# Nanobody substitutions at an interface with FtsK

The target is DNA translocase FtsK from Pseudomonas aeruginosa, possibly a single domain of it: MHDGITATLHIPRANGPGDDPLLKEAIRFVRETRRASISAIQRKLKIGYNRAARLVEEMELLNIVGPMKGDGSREVLS

The starting binder is a nanobody: EVQLVESGGGLVQPGGSLRLSCAASDYTSSIGNMGWYRQAPGKGREFVAAISRGGIATYADSVKGRFTISRDNSKNTVYLQMNSLRAEDTAVYYCAAVDPESSGGIYWGQGTQVTVSS

The predicted pose of the binder on its target:
């Protein structure tokens, strides 16, 4: 995945017919680093807040990460 | 806004089977990941199974081997085939989905009751 500017096609679009193309990389990152914060995913994948938040919620729905706890953190479940 | 409509719940004896369906409508493009959670009386909501648009499926340990999740992307519908049902599977089953056009959360259905009782 190449670093891109917001007007380029280097970062794949989120809303194609299959999974967000960054979903598998996000899962790998979370499992390897045990970091599930939106900001960590933003920095790793070089994406905006809204897309990173959605990837985190997609991973929560898949039970890769747990729900946000009272201290703002999430468990990595796998 | 996205609407999720569940069906297929009911009363069944232990060892029986049910198939739940959940159809999404009123989405702006295609729906993203879809799944099933359940809530028994007096308990918190519990993950059951989920499936990504591309077919990545995950299951709670308590249902592996008994439940199968699948989806039909042309209908934006998710299915849960529930076999070998047990009393502890009794719960309200909620459909859940992520809208890829939204940064703000998971959409939930109203739930369908599954009761496993002899």
């Amino acid at each position: 995945m190449h670093d891109g500017i917001t007007a380029t096609l280097h970062i794949p679009r989120a809303n194609g017919p299959g999974d967000d193309p960054l979903l598998k990389e996000a899962i790998r990152f979370v499992r390897e680093t045990r970091r599930a914060s939106i900001s960590a995913i933003q920095r790793k994948l070089k994406i905006g807040y809204n897309r990173a938040a959605r990837l985190v919620e997609e991973m929560e729905l898949l039970n890769i990460v747990g729900p946000m706890k009272g201290d703002g953190s999430r468990e990595v479940l796998s | 806004e996205v609407q999720l409509v569940e069906s297929g719940g009911g009363l069944v004896q232990p060892g029986g089977s049910l198939r739940l369906s959940c159809a999404a409508s009123d989405y702006t493009s295609s729906i993203g990941n879809m799944g099933w959670y359940r809530q028994a009386p007096g308990k918190g909501r519990e993950f059951v199974a989920a499936i990504s648009r591309g077919g990545i499926a995950t299951y709670a340990d308590s249902v592996k081997g008994r439940f199968t999740i699948s989806r039909d992307n042309s209908k934006n519908t998710v299915y849960l085939q529930m076999n070998s049902l047990r009393a502890e599977d009794t719960a309200v089953y909620y459909c859940a989905a992520v809208d890829p056009e939204s940064s703000g959360g998971i959409y939930w259905g109203q739930g369908t009751q599954v009761t496993v009782s002899s």

The site combines helical target residues, notably L23, K24, E57, E58, L61 and L62, with a loop running from G16 to D19. Binder N33, F47, A50, T58, V98 and I106 gather around the target's L61 and L62, while binder S52, R53 and G54 hydrogen-bond to the loop. Numbering is sequential along each chain and follows no antibody scheme.

All structures and binding effects here are computed predictions, not measurements. Each step substitutes binder residues in the working design, the best so far, and is compared with it.

## The leucine patch and the neighbouring loop

It would seem that N33→Q, G104→T and I106→E together leave predicted affinity much lower. Originally, N33 in CDR1 hydrogen-bonds to the backbone of target E58 and lies against both leucines, I106 in CDR3 rests on L61, and G104 grazes E57. The variant has no reliable pose. A carboxylate beside L61 may be unfavourable, but the three effects cannot be separated.

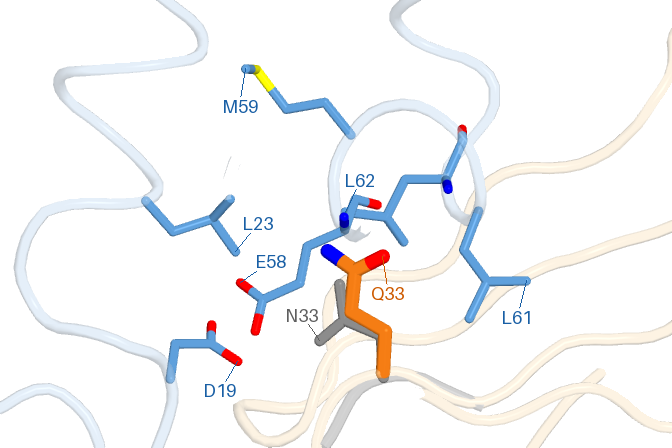
N33→Q laid onto the earlier pose near target E58, L61 and L62, with the old side chain gray, the new one orange and target residues blue. Only one of the repeated predictions is pictured each time, with dashes for its possible hydrogen bonds; only those that persist from model to model count as bonds in the text.

When introduced into CDR2, R53→Y has little effect on predicted binding. Tyrosine loses arginine's hydrogen bond to the target's G18 backbone, but still lies against P17 and G18, and the bond from its own backbone to D19 persists. The lost bond therefore appears dispensable. The working design keeps R53.

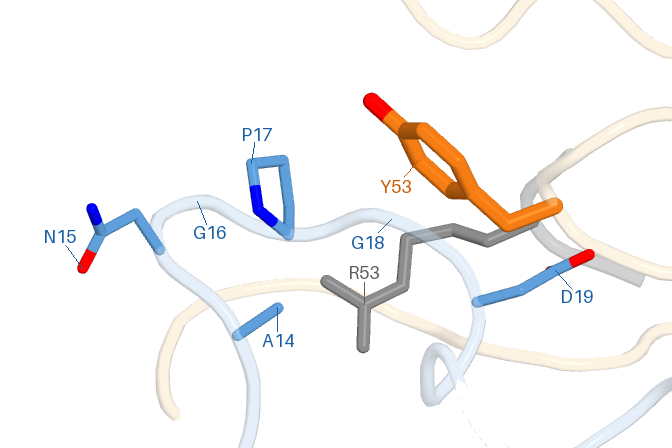
R53→Y beside target P17, G18 and D19.

In the variant with A50→L, A97→E and G105→L, the binder's modelled hold is far weaker. A50 in CDR2 sits against target L62, while A97 and G105 in CDR3 only brush L61 and E57. All three replacements add bulk and could crowd the interface, although no dependable pose emerges to show this.

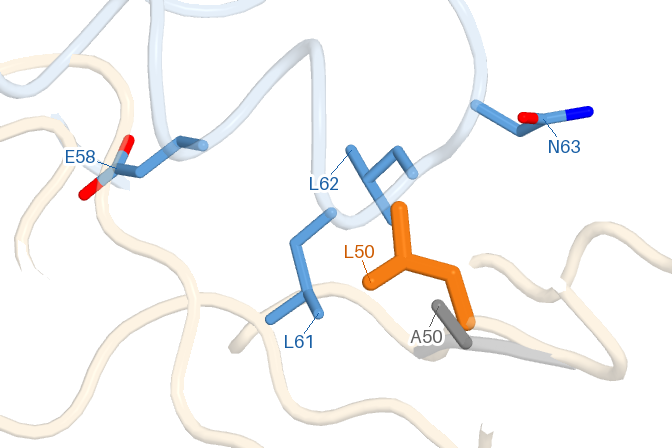
A50→L laid onto the earlier pose near target L61 and L62.

Under G35→L in CDR1, predicted affinity holds steady. Like glycine, leucine hardly reaches target L61. The pose shifts and binder N33 gains a hydrogen bond to E58, without net benefit, so the substitution is not retained.

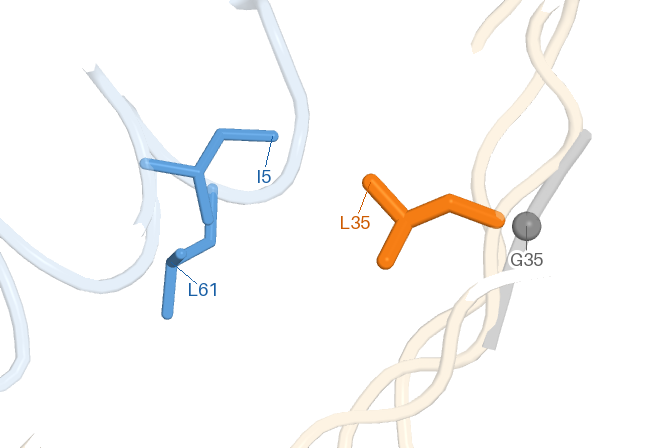
G35→L near target I5 and L61, with the old binder laid onto the new pose.

## CDR3 and CDR1 along the site

With V98→A, P100→R and S103→P in CDR3, predicted binding is enhanced. P100 only skims target R54, whereas the long arginine hydrogen-bonds to the backbone of G16. A98 gives up most of valine's contact with L61, and position 103 stays marginal to E57. Binder G104 gains a backbone bond to E57, while R53 loses its bond to G18. The new anchoring may outweigh the losses, though no substitution can be credited alone. All three enter the working design.

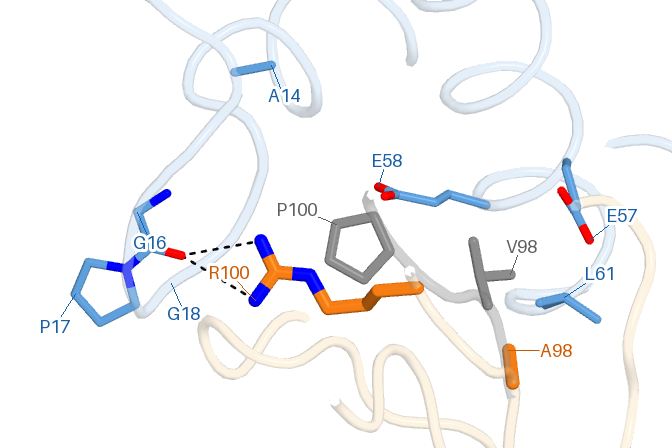
P100→R and V98→A with target G16, E57, E58 and L61.

The T28→I variant probably binds about as strongly, according to the model. Neither side chain at this CDR1 position makes lasting contact with the target, so the added hydrophobic surface has no evident partner. T28 stays.

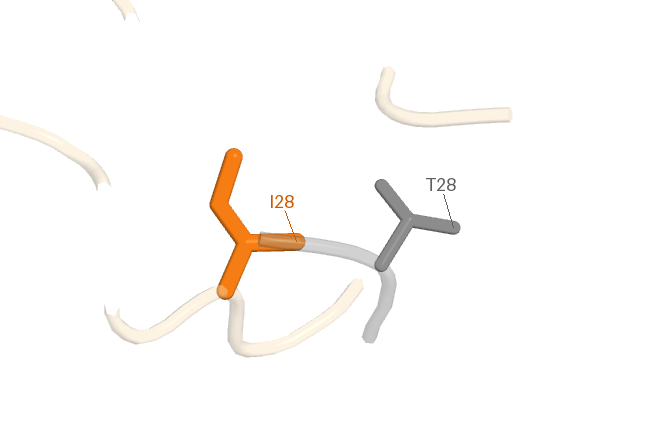
T28→I, with the old binder laid onto the new pose and no target residue close enough to draw.

It would seem that N33→R, T58→L and R100→S leave computed affinity far lower. The original residues hydrogen-bond to the target backbone at E58, L62 and G16, respectively. Leucine lacks threonine's hydroxyl, serine lacks arginine's reach, and arginine may be too large at 33. No convincing pose is found, so these explanations remain inferences.

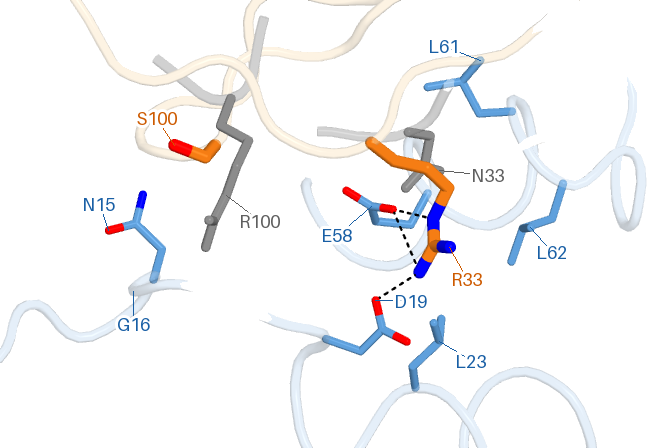
N33→R and R100→S near target G16, E58, L61 and L62.

## The CDR2 face

When introduced alone, A50→K severely impairs predicted binding. Alanine's methyl group lies against target L62, and with lysine the complex has no credible pose. A long, charged side chain probably cannot be accommodated against this hydrophobic surface.

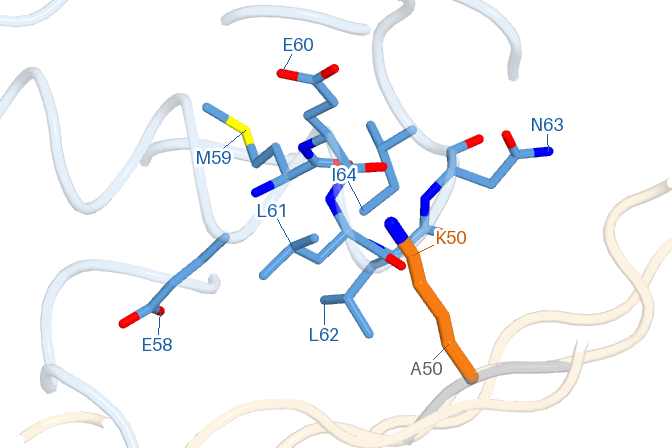
A50→K laid onto the earlier pose near target L61, L62 and N63.

In the variant with A50→D, G54→I and G55→L, the predicted hold is much weaker, and the pose is unresolved. Aspartate would put a charge against target L62. G54 normally bonds to D19 through its backbone, with G55 at the fringe of that residue, and replacing both glycines may distort the turn. Either problem could contribute.

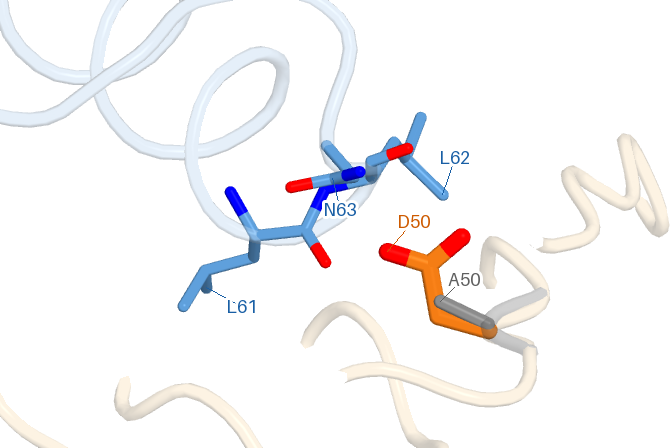
A50→D laid onto the earlier pose near target L61, L62 and N63.

Under I56→F, modelled affinity stays roughly level. Isoleucine lies along target L23 and K24, whereas phenylalanine makes only glancing contact with I27 and L62. This packing apparently contributes little, and I56 remains.

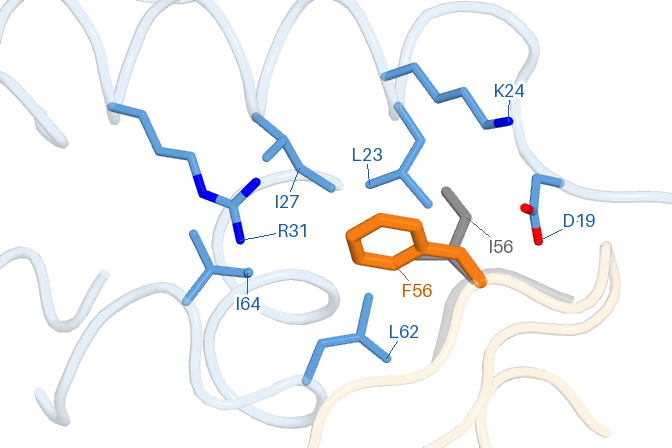
I56→F among target L23, K24, I27 and L62.

## Residues over L61 and L62

With N33→P, predicted binding is greatly enhanced. Proline gives up asparagine's hydrogen bond to the target's E58 backbone and fits against E58, L61 and L62. Framework Y37 now bonds to the L61 backbone, and A50 also reaches L61. A compact, nonpolar ring plausibly seats the binder more closely on the leucines, consistent with the poor showing of combinations containing the longer, polar glutamine or arginine. P33 joins the working design.

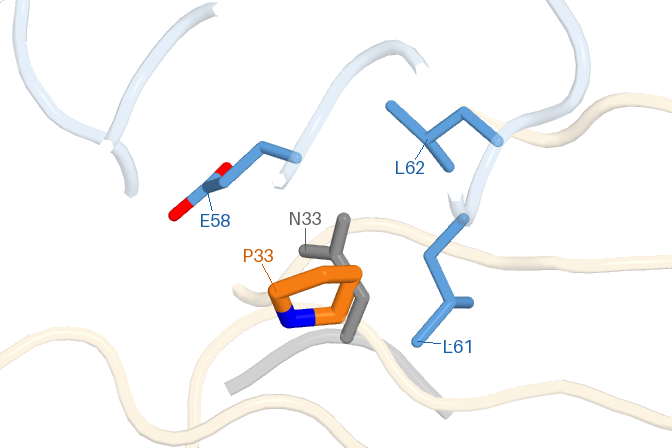
N33→P against target E58, L61 and L62.

The variant with S52→W, A97→Y and S102→Q probably binds far less strongly in the model. Tryptophan spreads across target D19, L23, K24, I27 and L62, but forfeits serine's hydrogen bond to D19. Positions 97 and 102 remain peripheral. Although new contacts form with E60, E58 and A14, binder F47, A50 and I56 lose packing on L62, L61 and K24, respectively. The large ring may wedge the surfaces apart, but it is not tested alone.

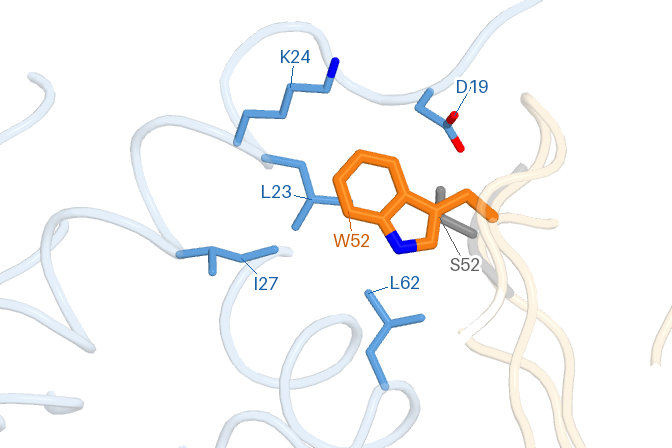
S52→W with target D19, L23, K24, I27 and L62.

## CDR3 and the helical surface

It would seem that A57→T, E101→Y and G105→V leave predicted affinity about where it was. Position 57 in CDR2 stays clear of the target, and 101 still only grazes R54. V105 loses the backbone bond that G105 now makes to target E57, and binder Y37 and A50 lose their L61 contacts. New packing of binder I56 on I27 and T58 on I64 may compensate. None of the three is retained.

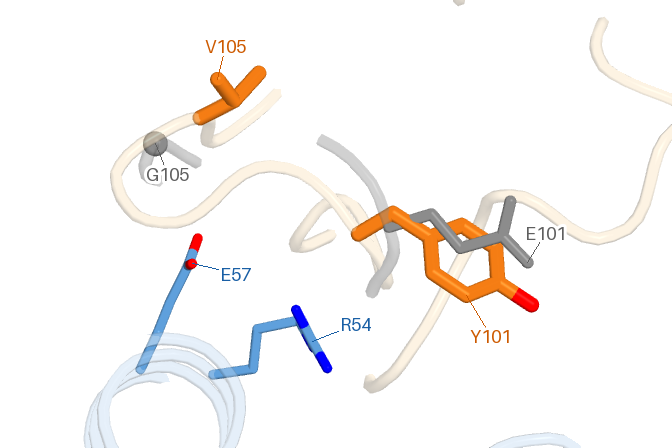
G105→V and E101→Y near target R54 and E57.

When introduced together, A98→P, E101→L and S102→I impair predicted binding. Proline makes fuller contact with target L61 than alanine does, and binder I56 reaches I27, but positions 101 and 102 lose their faint contact with R54. Binder R100 loses its bond to G16, and Y37 and A50 lose their L61 contacts. A reshaped CDR3 could account for this poor exchange.

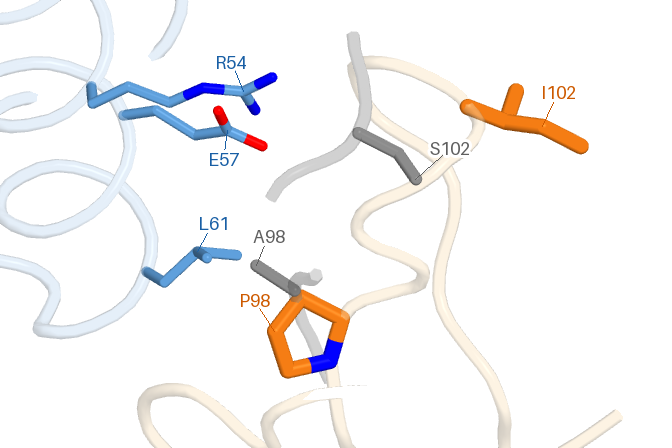
A98→P and S102→I near target R54, E57 and L61.

In the variant with G35→Y, R100→G and I106→L, the computed hold is far weaker. Y35 gains a hydrogen bond to the target's L61 backbone, but glycine cannot replace arginine's bonds to G16 and G18, and L106 loses isoleucine's contact with L61. The pose shifts, costing P33 its packing on E58, Y37 its bond to L61 and F47 its packing on L62. These combined losses probably outweigh the gains.

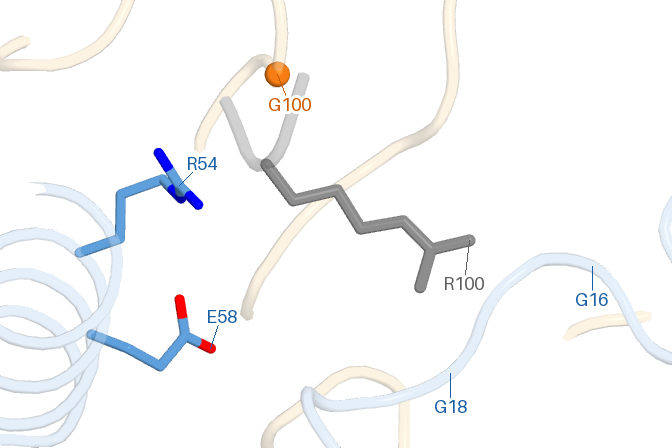
R100→G near target G16, G18, R54 and E58.

Under A97→I, predicted affinity holds steady. Isoleucine, like alanine, remains at the margin of target L61. Binder Y37 gains packing on L61 and a bond to the E60 backbone, while A50 loses contact with L61. Some added bulk is evidently tolerated here, but A97 is kept.

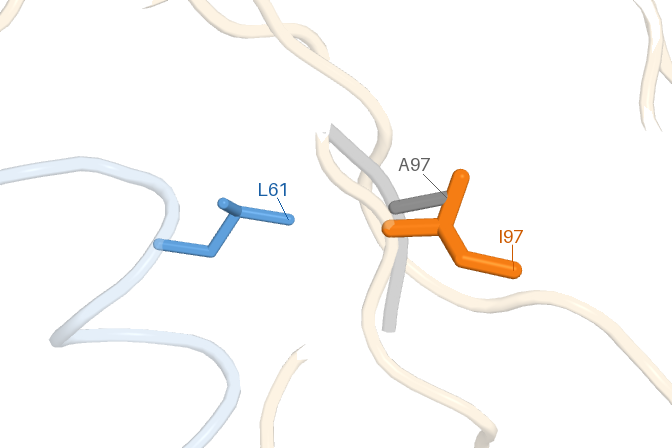
A97→I beside target L61.

With G35→K, A96→P and R100→Y, predicted binding is sharply diminished. K35 lies against target L61, P96 loses alanine's slight contact with it, and Y100 rests on P12 instead of bonding to G16 and G18. In the shifted pose, binder I56 and T58 gain packing, but Y37, F47 and A50 lose contacts on the leucines. Losing the loop anchor may contribute, although the accompanying substitutions prevent a firm attribution.

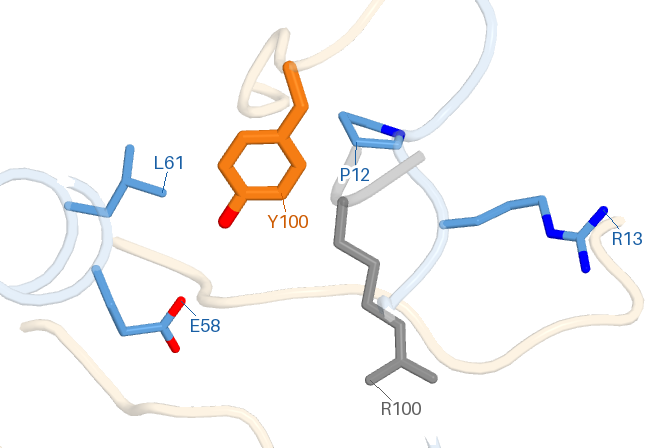
R100→Y near target P12, R13, E58 and L61, with the old binder laid onto the new pose.

## The resulting interface

The best design carries N33→P, V98→A, P100→R and S103→P. It has a confidently modelled interface and is predicted to bind far better than the starting nanobody.

Its sequence is: EVQLVESGGGLVQPGGSLRLSCAASDYTSSIGPMGWYRQAPGKGREFVAAISRGGIATYADSVKGRFTISRDNSKNTVYLQMNSLRAEDTAVYYCAAADRESPGGIYWGQGTQVTVSS

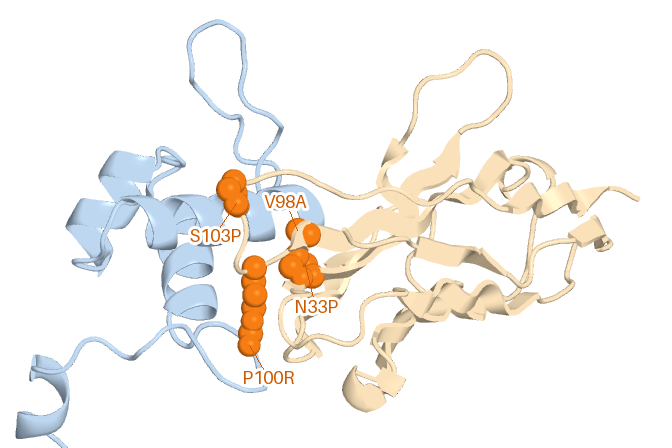
The final complex, with the target pale blue, the binder pale orange and side chains that differ from the start as orange spheres.

The predictions favor close, nonpolar packing on the target's L61 and L62. Proline at binder position 33 has the clearest support, together with a small residue at 50 and the flanking F47 and I106. The hydroxyl-bearing Y37 and T58 secure the backbone of the same leucines, and G105 bonds to target E57 through its own backbone.

At the target's loop, the models favor hydrogen bonding: a small polar S52 and the backbones of binder residues 53 and 54 engage D19, while a long donor, R100, reaches G16 and G18. Every variant lacking that arginine after its introduction has much weaker predicted binding, though each carries other substitutions too.

Positions 28, 35, 53, 56 and 97 each tolerate a single substitution without predicted gain. The clearest thing to avoid is lysine at 50. Evidence from combined substitutions also argues against other large or charged residues at 50, long polar residues at 33, a bulky ring at 52, and extra contacts that come at the cost of the binder's seating on L61 and L62.